The target was a polyketide cyclase from Mycobacteriaceae.

Target sequence: MLMPSFKLQPLVESDFNTSDFVYTFSTPLPKDAATVWAELNGESPLHWCKAINKIGWTSPEPRGVGSTRTAKLALPGAAVNERFIVWEESPERYRNAFTVETATFPGTKRFGELYEVVGTATGSLFTWSFFIEPTLGFTRHLKPVIRRGLSGLITDTQKHFA

Starting nanobody (VHH), numbered sequentially rather than by an antibody scheme: EVQLQASGGGLVQAGGSLRLSCAASGRTSSIYVMAWFRQAPGKEREFVTAIFVSEGVASYTDSVKGRFTISRDNAKNTVYLEMNSLKPEDTAVYYCATVKEEVYGYGFSEDDFDYWGQGTQVTVSS

Here is the predicted structure of the unmutated complex.
Amino acid sequence: MLMPSFKLQPLVESDFNTSDFVYTFSTPLPKDAATVWAELNGESPLHWCKAINKIGWTSPEPRGVGSTRTAKLALPGAAVNERFIVWEESPERYRNAFTVETATFPGTKRFGELYEVVGTATGSLFTWSFFIEPTLGFTRHLKPVIRRGLSGLITDTQKHFA
Amino acid sequence: EVQLQASGGGLVQAGGSLRLSCAASGRTSSIYVMAWFRQAPGKEREFVTAIFVSEGVASYTDSVKGRFTISRDNAKNTVYLEMNSLKPEDTAVYYCATVKEEVYGYGFSEDDFDYWGQGTQVTVSS
């Protein structure tokens, strides 16, 4: 069965800084930054999240800017194809971001995510930012609903690394 | 309910230091994260720093990293903001804030915070 394919506009890194379309979550985790980062970018990324069915890499190693993934969401038929546009690794600070190039569903003009893991004395600080710009006009009344829908991803991640 | 009292503002010359305090009262056992925001004249309120009070883990906006330090005294339900190497662009009303619900993972937008203290004015002269 062929799935529909809707092309999205690309993001750049600065889009995550100052937009009404950005939703950011930060939480301390008790595991060190390297451990968290290795699982975030391993062979089964985010397998602990209930809202995600499966994420698979579609580009060869090594991982970096230009790497691609397909994320199949828990909602049947919902999938996105992602391309990494930022990839930075240094002692105690790891960071990457992707733009969604295509989705199986309409209604999103630009979509992407940014991950940051910073080492701390108690483990790490994980920050997960979502950029979600709808095709139709934005209403600020939808932000709390969208944010609540995203928060389960953070809760699942907290439970996984506990 | 939680009440927040911010204090410690004042007038200081560029290069100087100030220490702000935010004292919490009421249902303080539910305080999970404390944040500082600031608002300069004619600008939107912007995030400065936050601390997760149990872990002592802090996050800072880029423009203050290395100059500002947030800390907490959990016995007094108080957070502090030590501001060093102050610049005229740090001039603003500084607000402390916290959240109504202990939901994991907080963003650093003013829309993510429910309880706000009254501001304390910081003025940095050149």
């Amino acid at each position: 069965m062929l799935m529909p394919s809707f092309k999205l506009q690309p993001l750049v890194e600065s889009d995550f800084n100052t937009s009404d379309f950005v939703y950011t979550f930060s939480t301390p985790l008790p595991k060190d930054a390297a451990t968290v980062w290795a699982e975030l970018n391993g062979e089964s990324p985010l397998h602990w999240c209930k809202a995600i069915n499966k994420i698979g890499w579609t580009s060869p190693e090594p991982r970096g800017v230009g790497s691609t993934r397909t994320a199949k969401l828990a909602l049947p038929g919902a999938a996105v194809n992602e391309r990494f546009i930022v990839w930075e690794e240094s002692p105690e600070r790891y960071r990457n971001a992707f733009t969604v190039e295509t989705a199986t569903f309409p209604g999103t003009k630009r979509f992407g995510e940014l991950y940051e893991v910073v080492g701390t004395a108690t483990g790490s600080l994980f920050t997960w930012s979502f950029f979600i710009e709808p095709t139709l006009g934005f209403t600020r009344h939808l932000k709390p609903v969208i944010r609540r829908g995203l928060s389960g991803l953070i809760t699942d991640t907290q439970k996984h690394f506990a | 309910e939680v009440q927040l009292q911010a204090s410690g503002g004042g007038l200081v010359q560029a290069g100087g230091s100030l220490r702000l305090s935010c004292a919490a009262s009421g249902r303080t056992s539910s305080i999970y994260v404390m944040a500082w925001f600031r608002q300069a004249p004619g600008k939107e309120r912007e995030f400065v720093t936050a601390i997760f009070v149990s872990e002592g883990v802090a996050s800072y906006t880029d423009s203050v990293k290395g100059r500002f330090t947030i800390s907490r005294d959990n016995a007094k339900n108080t957070v502090y903001l030590e501001m060093n190497s102050l610049k005229p662009e740090d001039t603003a009303v500084y607000y402390c804030a916290t959240v109504k619900e202990e939901v994991y993972g907080y963003g650093f937008s003013e829309d993510d915070f429910d309880y706000w203290g009254q501001g304390t004015q910081v003025t940095v002269s050149s």

All structures, and all verdicts on whether binding rose, fell or held, came from computation rather than measurement.

The first step changed G to I at position 107, in the binder's CDR3, and predicted binding was greatly reduced. The glycine had only grazed target residues T24, F25 and R147, and with isoleucine no reliable binding pose emerged. The loop may need glycine's small size or backbone freedom here. The starting design remained the parent, the best design so far.

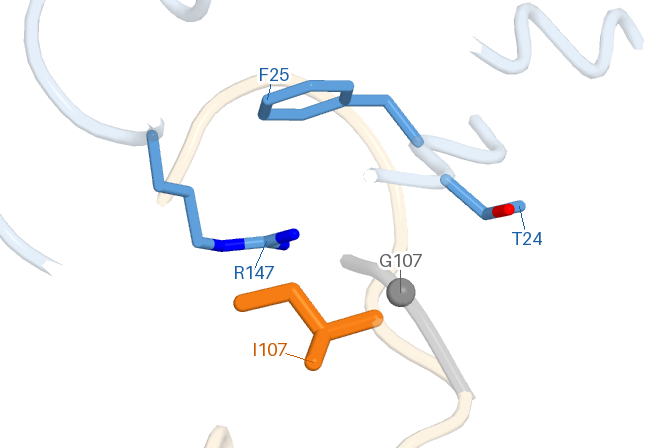
G to I at position 107, overlaid on the parent's pose near target T24, F25 and R147, with the old side chain gray, the new one orange and target residues blue. These views use one predicted model apiece and draw its polar contacts as dashes; the text follows the consensus of the predictions, so the two can differ.

Changing Y to M at position 106, also in CDR3, left predicted binding essentially unchanged. Both residues made a backbone-to-backbone hydrogen bond with S26, on a target strand. Such a bond does not use the side chain, which may explain why the ring was dispensable. The parent was kept.

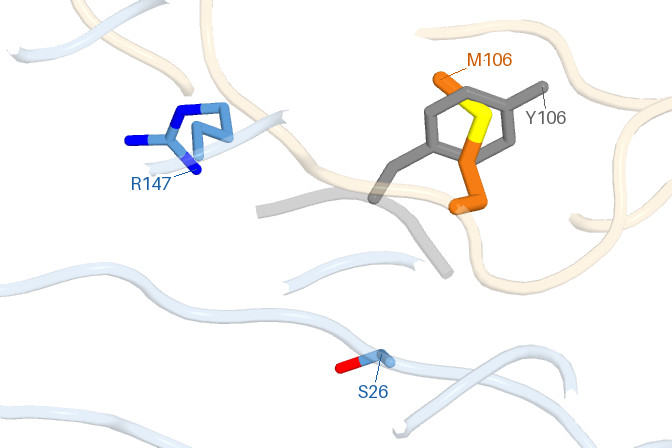
Y to M at position 106, with target S26 and R147.

The next step combined two CDR2 changes, E to A at position 55 and V to I at position 57, and the predicted effect was strongly negative. In the parent, E55 rested against target P28, and V57 against target T120 and L125. The variant could not be placed with confidence. Shortening one side chain may have removed packing, or lengthening the other may have caused crowding. Neither change was kept.

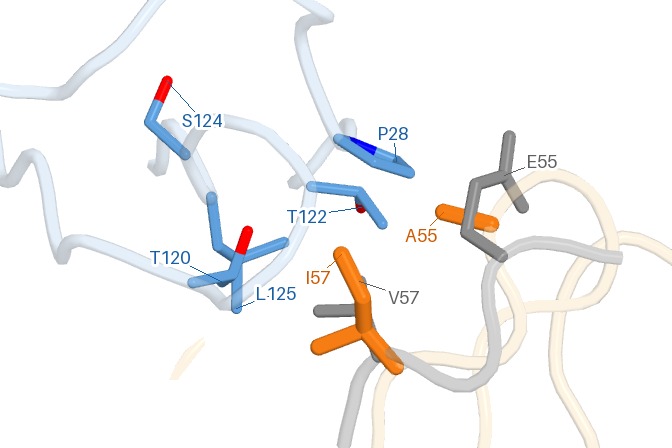
E to A at position 55 and V to I at position 57, with target P28, T120, T122, S124 and L125.

With Y to I at position 106, the binder was predicted to bind much better. The backbone bond to target S26 persisted, and the binder's G105 gained a backbone hydrogen bond to R147, on a target helix. Isoleucine branches close to the backbone and favors extended conformations, so it may have shaped the loop for strand pairing in a way tyrosine and methionine did not. This variant became the parent.

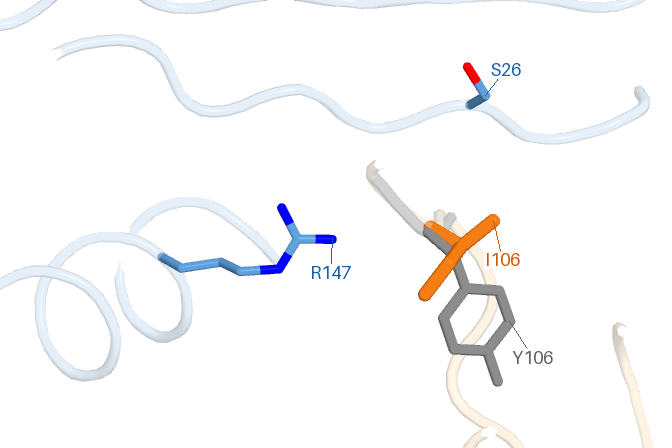
Y to I at position 106, with target S26 and R147.

Pairing V to I at position 57 with I to Y at position 106 greatly reduced predicted binding. No dependable pose remained to support the parent's contacts with target T120, L125 and S26. Restoring tyrosine undid the preceding gain, so the loss could not be assigned to I57, although both variants carrying it fared poorly. The parent stood.

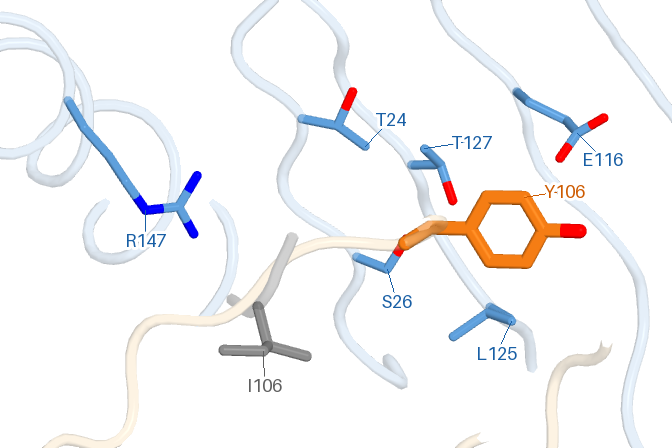
I to Y at position 106, overlaid on the parent's pose, with target T24, S26, E116, L125, T127 and R147.

Changing G to I at position 105 improved predicted binding. Glycine's backbone bond to target R147 gave way to side-chain packing against target F25, on the strand, and I154, T155 and Q158, on the helix. A hydrophobic side chain plausibly filled space that glycine had left empty. Elsewhere, binder F108 lost its packing on target S26, binder S59 gained a hydrogen bond to that serine, and binder K65 formed a salt bridge with target E116 while approaching the like-charged target R93. The change was carried forward.

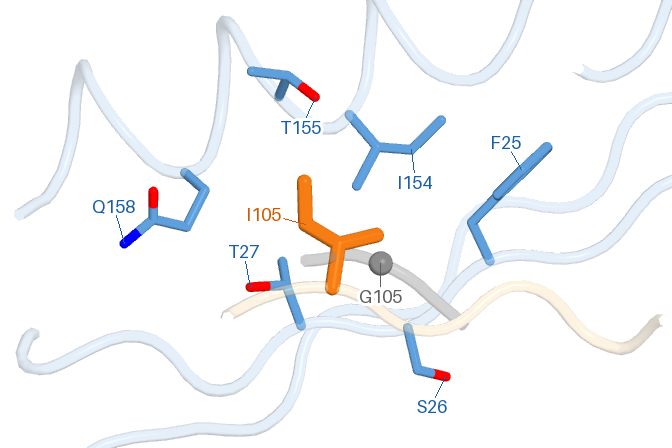
G to I at position 105, with target F25, S26, T27, I154, T155 and Q158.

The predicted effect of I to R at position 106 together with F to A at position 108 was strongly negative. The parent's I106 and F108 made backbone hydrogen bonds to target S26 and T24, respectively, and the ring also lay against T24. The variant had no credible pose. Either the added charge or the missing ring could have disturbed this strand pairing, and both changes were dropped.

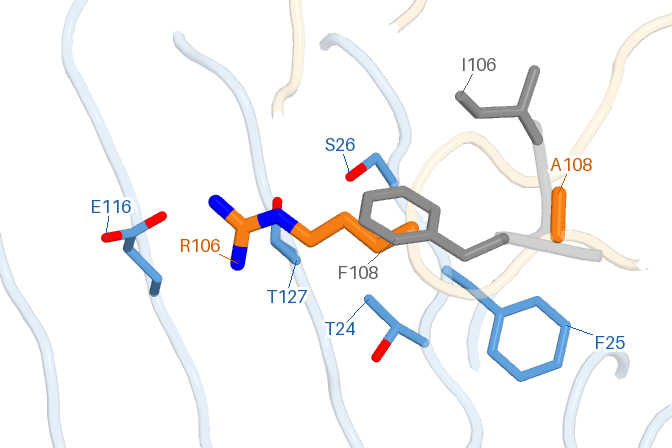
I to R at position 106 and F to A at position 108, overlaid on the parent's pose, with target T24, F25, S26, E116 and T127.

A variant with S to G at position 109 and D to Y at position 112 was predicted to bind much worse. Binder S109 had packed against target R147, and binder D112 had formed a salt bridge with it. Glycine now only brushed R147, while tyrosine made glancing contact with target R148 and S151. Binder F108 regained packing on target S26, but the binder's S59 and K65 contacts disappeared. Leaving the arginine without its acidic partner was a likely cost, though not separable from the serine change. The parent was retained.

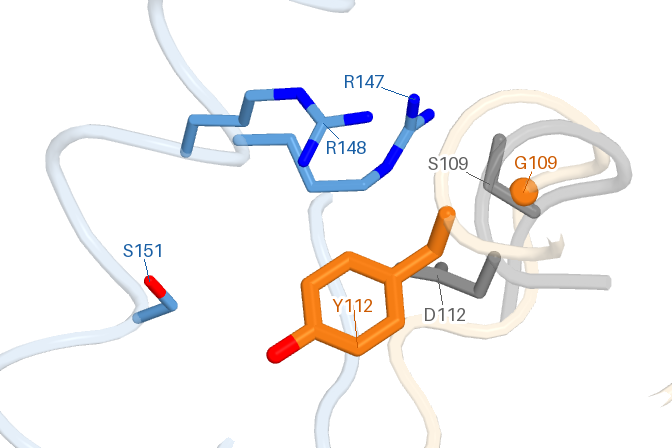
S to G at position 109 and D to Y at position 112, with target R147, R148 and S151.

Predicted binding was about the same after F to Y at position 108. Tyrosine gave up the backbone bond to target T24, but lay across T24, F25 and S26 and hydrogen-bonded to S26. Binder F52 gained packing on target T27, while the binder's S59 and K65 contacts were lost. Gains and losses apparently balanced, and the change was not adopted at this step.

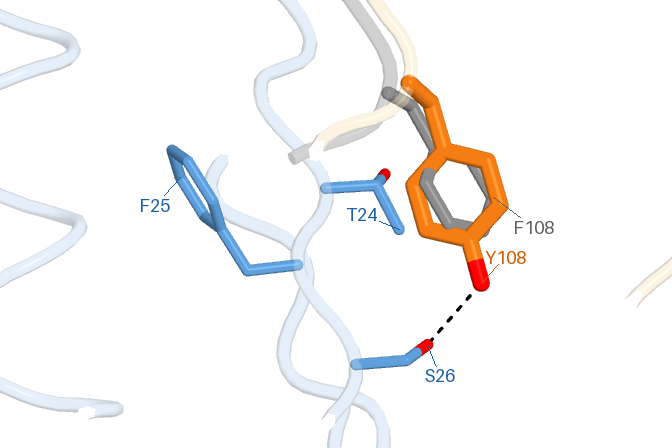
F to Y at position 108, with target T24, F25 and S26.

Combining I to V at position 106 with F to L at position 108 sharply reduced predicted binding. The backbone bonds to target S26 and T24 survived, leucine still packed on T24, and binder S109 gained a hydrogen bond to target R147. The contacts therefore did not explain the loss, though the smaller side chains may have fitted less snugly. The parent stayed in place.

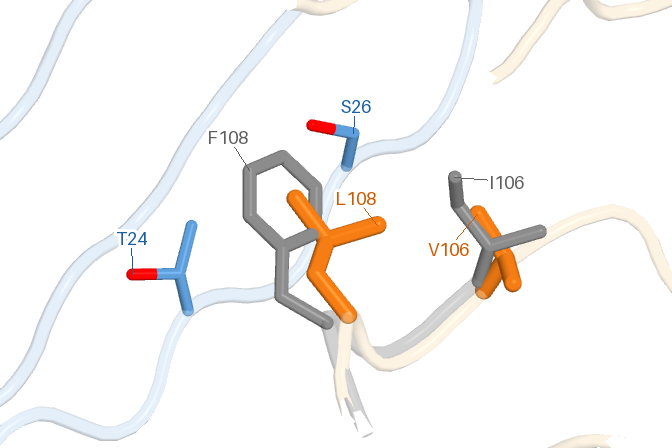
I to V at position 106 and F to L at position 108, with target T24 and S26.

The next step joined F to Y at position 108 with F to Y at position 113, and the predicted effect was positive. Binder Y108 again covered target T24, F25 and S26 and hydrogen-bonded to S26, with the same shifts at binder F52, S59 and K65. In addition, binder Y104 gained packing on target P28. Position 113 had no stable target contact with either ring. Because Y108 alone had been neutral, Y113 appeared to contribute, perhaps by shaping CDR3 and perhaps only alongside Y108. Both changes entered the parent.

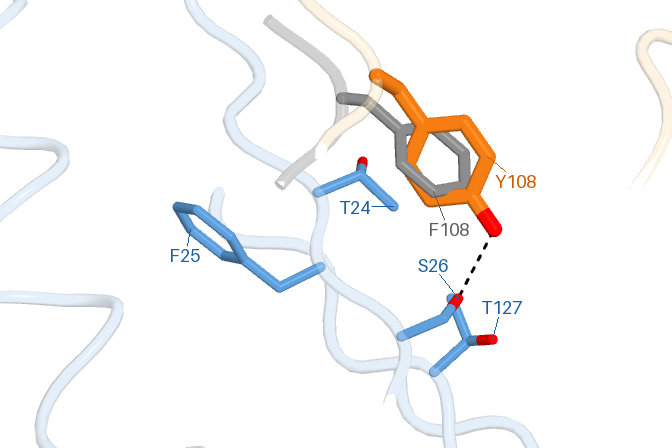
F to Y at position 108, with target T24, F25, S26 and T127.

Changing E to S at position 110 had no appreciable effect on predicted binding. Neither side chain engaged the target consistently, so this CDR3 charge seemed to matter little. The parent was kept.

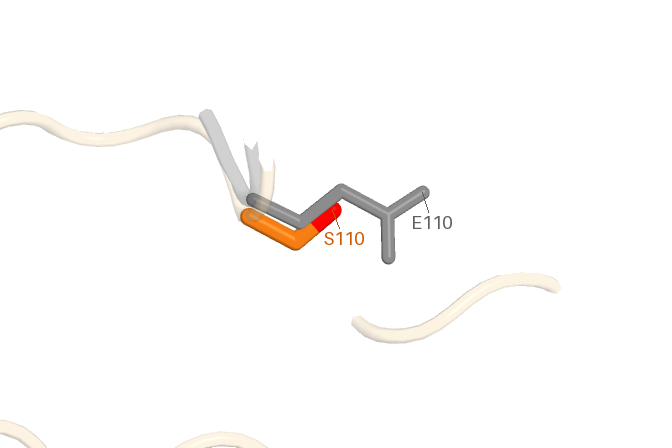
E to S at position 110, with no target residue close enough to be drawn.

With I to V at position 106 and Y to W at position 108, the binder was predicted to bind far worse. Valine kept the backbone bond to target S26. Tryptophan hydrogen-bonded to S26, packed on target T24 and restored the backbone bond there, but lacked tyrosine's packing on F25 and S26. Binder I105 gained contact with target T155. The larger ring may have fitted poorly, but V106 had now appeared in two large losses and could equally have been responsible. Neither change was retained.

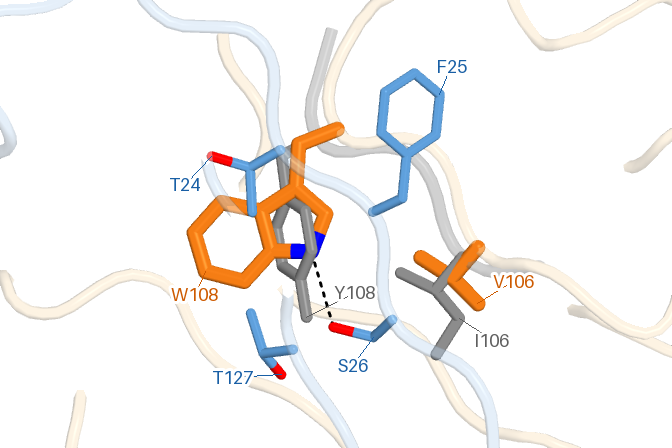
I to V at position 106 and Y to W at position 108, with target T24, F25, S26 and T127.

After K to R at position 100, predicted binding was effectively unchanged. The change preserved the positive charge at a CDR3 position that had no lasting target contact before or after. The parent remained as it was.

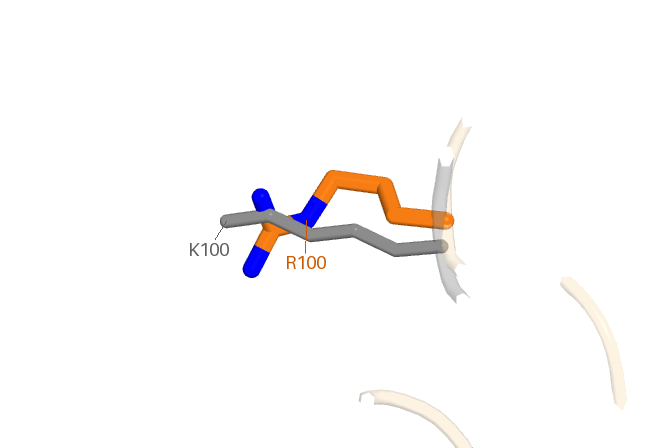
K to R at position 100, with no target residue close enough to be drawn.

Changing Y to L at position 104 and I to R at position 106 had a large negative predicted effect. Binder Y104 had made a backbone hydrogen bond to target T27 and packed against target P28 and Q158, next to the I106 bond with target S26. No convincing pose was found for the variant. Aromatic rings pack well on proline, so losing Y104 may have mattered, but R106 had also accompanied an earlier loss of the pose. Both changes were discarded.

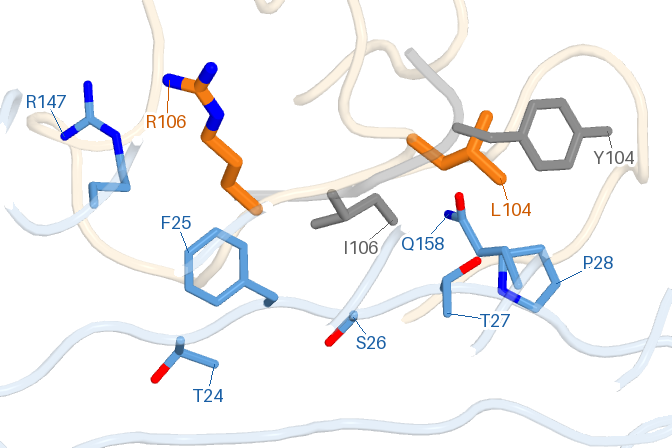
Y to L at position 104 and I to R at position 106, with target T24, F25, S26, T27, P28, R147 and Q158.

Predicted binding was improved by Y to N at position 32, in CDR1, together with E to S at position 110. Neither position held a steady target contact before or after, and binder Y104 lost its packing on target Q158, so the contacts offered no explanation. Since S110 alone had been neutral on the same parent, the gain pointed to N32 or to the combination, possibly through loop conformation. Both changes were carried forward.

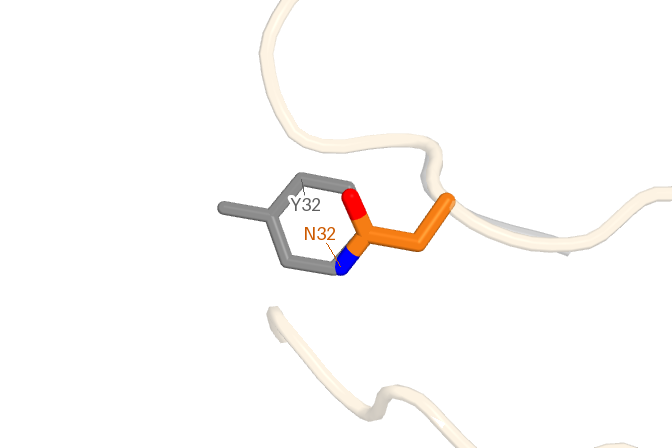
Y to N at position 32, with no target residue close enough to be drawn.

Reverting I to G at position 105 greatly reduced predicted binding. Isoleucine had been packed against target F25, S151 and I154, and without it the pose became uncertain. Although earlier designs had tolerated glycine, this parent appeared to depend on the hydrophobic anchor, and I105 was kept.

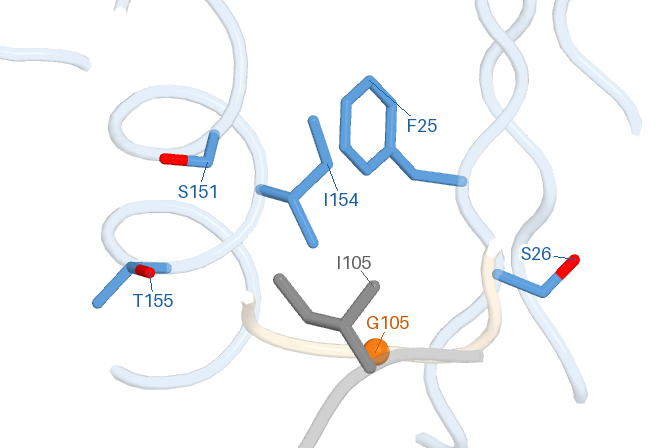
I to G at position 105, with target F25, S26, S151, I154 and T155.

The best design overall carried N32, I105, I106, Y108, S110 and Y113. It was predicted to bind much better than the starting nanobody, with a confidently modelled interface.

Final sequence: EVQLQASGGGLVQAGGSLRLSCAASGRTSSINVMAWFRQAPGKEREFVTAIFVSEGVASYTDSVKGRFTISRDNAKNTVYLEMNSLKPEDTAVYYCATVKEEVYIIGYSSDDYDYWGQGTQVTVSS

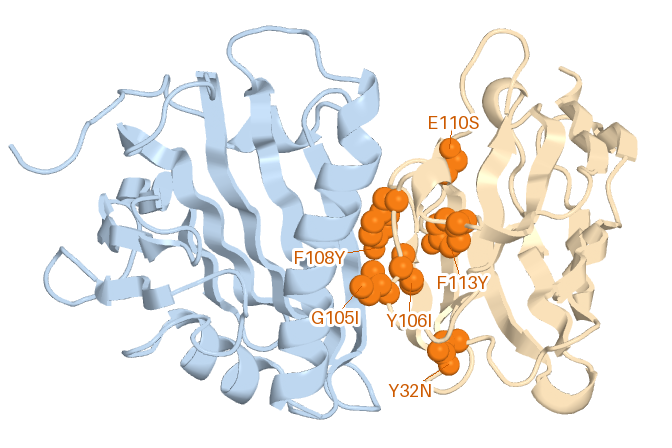
The final complex, with the target pale blue, the binder pale orange and side chains that differ from the start as orange spheres.

Overall, the predictions favored a CDR3 that ran along the target's T24 to P28 strand and reached the adjacent helix. The clearest preferences were isoleucine at binder position 105, against target F25, S151 and I154, and isoleucine at 106, bonded through its backbone to target S26. Binder position 107 preferred glycine to isoleucine, and 108 accepted phenylalanine or tyrosine on the strand. The best design also kept an aromatic Y104 on target P28 and an acidic D112 opposite target R147. In its CDR2, F52, E55 and V57 packed on the patch formed by target T27, P28, T120, T122 and L125. Away from the interface, N32 and Y113 were favored in the combinations tested.

The predictions argued against bulk at binder position 107 and a return to glycine at 105. More tentatively, since these changes were tested only in pairs, they disfavored arginine or valine at 106, alanine, leucine or tryptophan at 108, leucine at 104, alanine at 55, isoleucine at 57, and removal of the S109 and D112 contacts with target R147.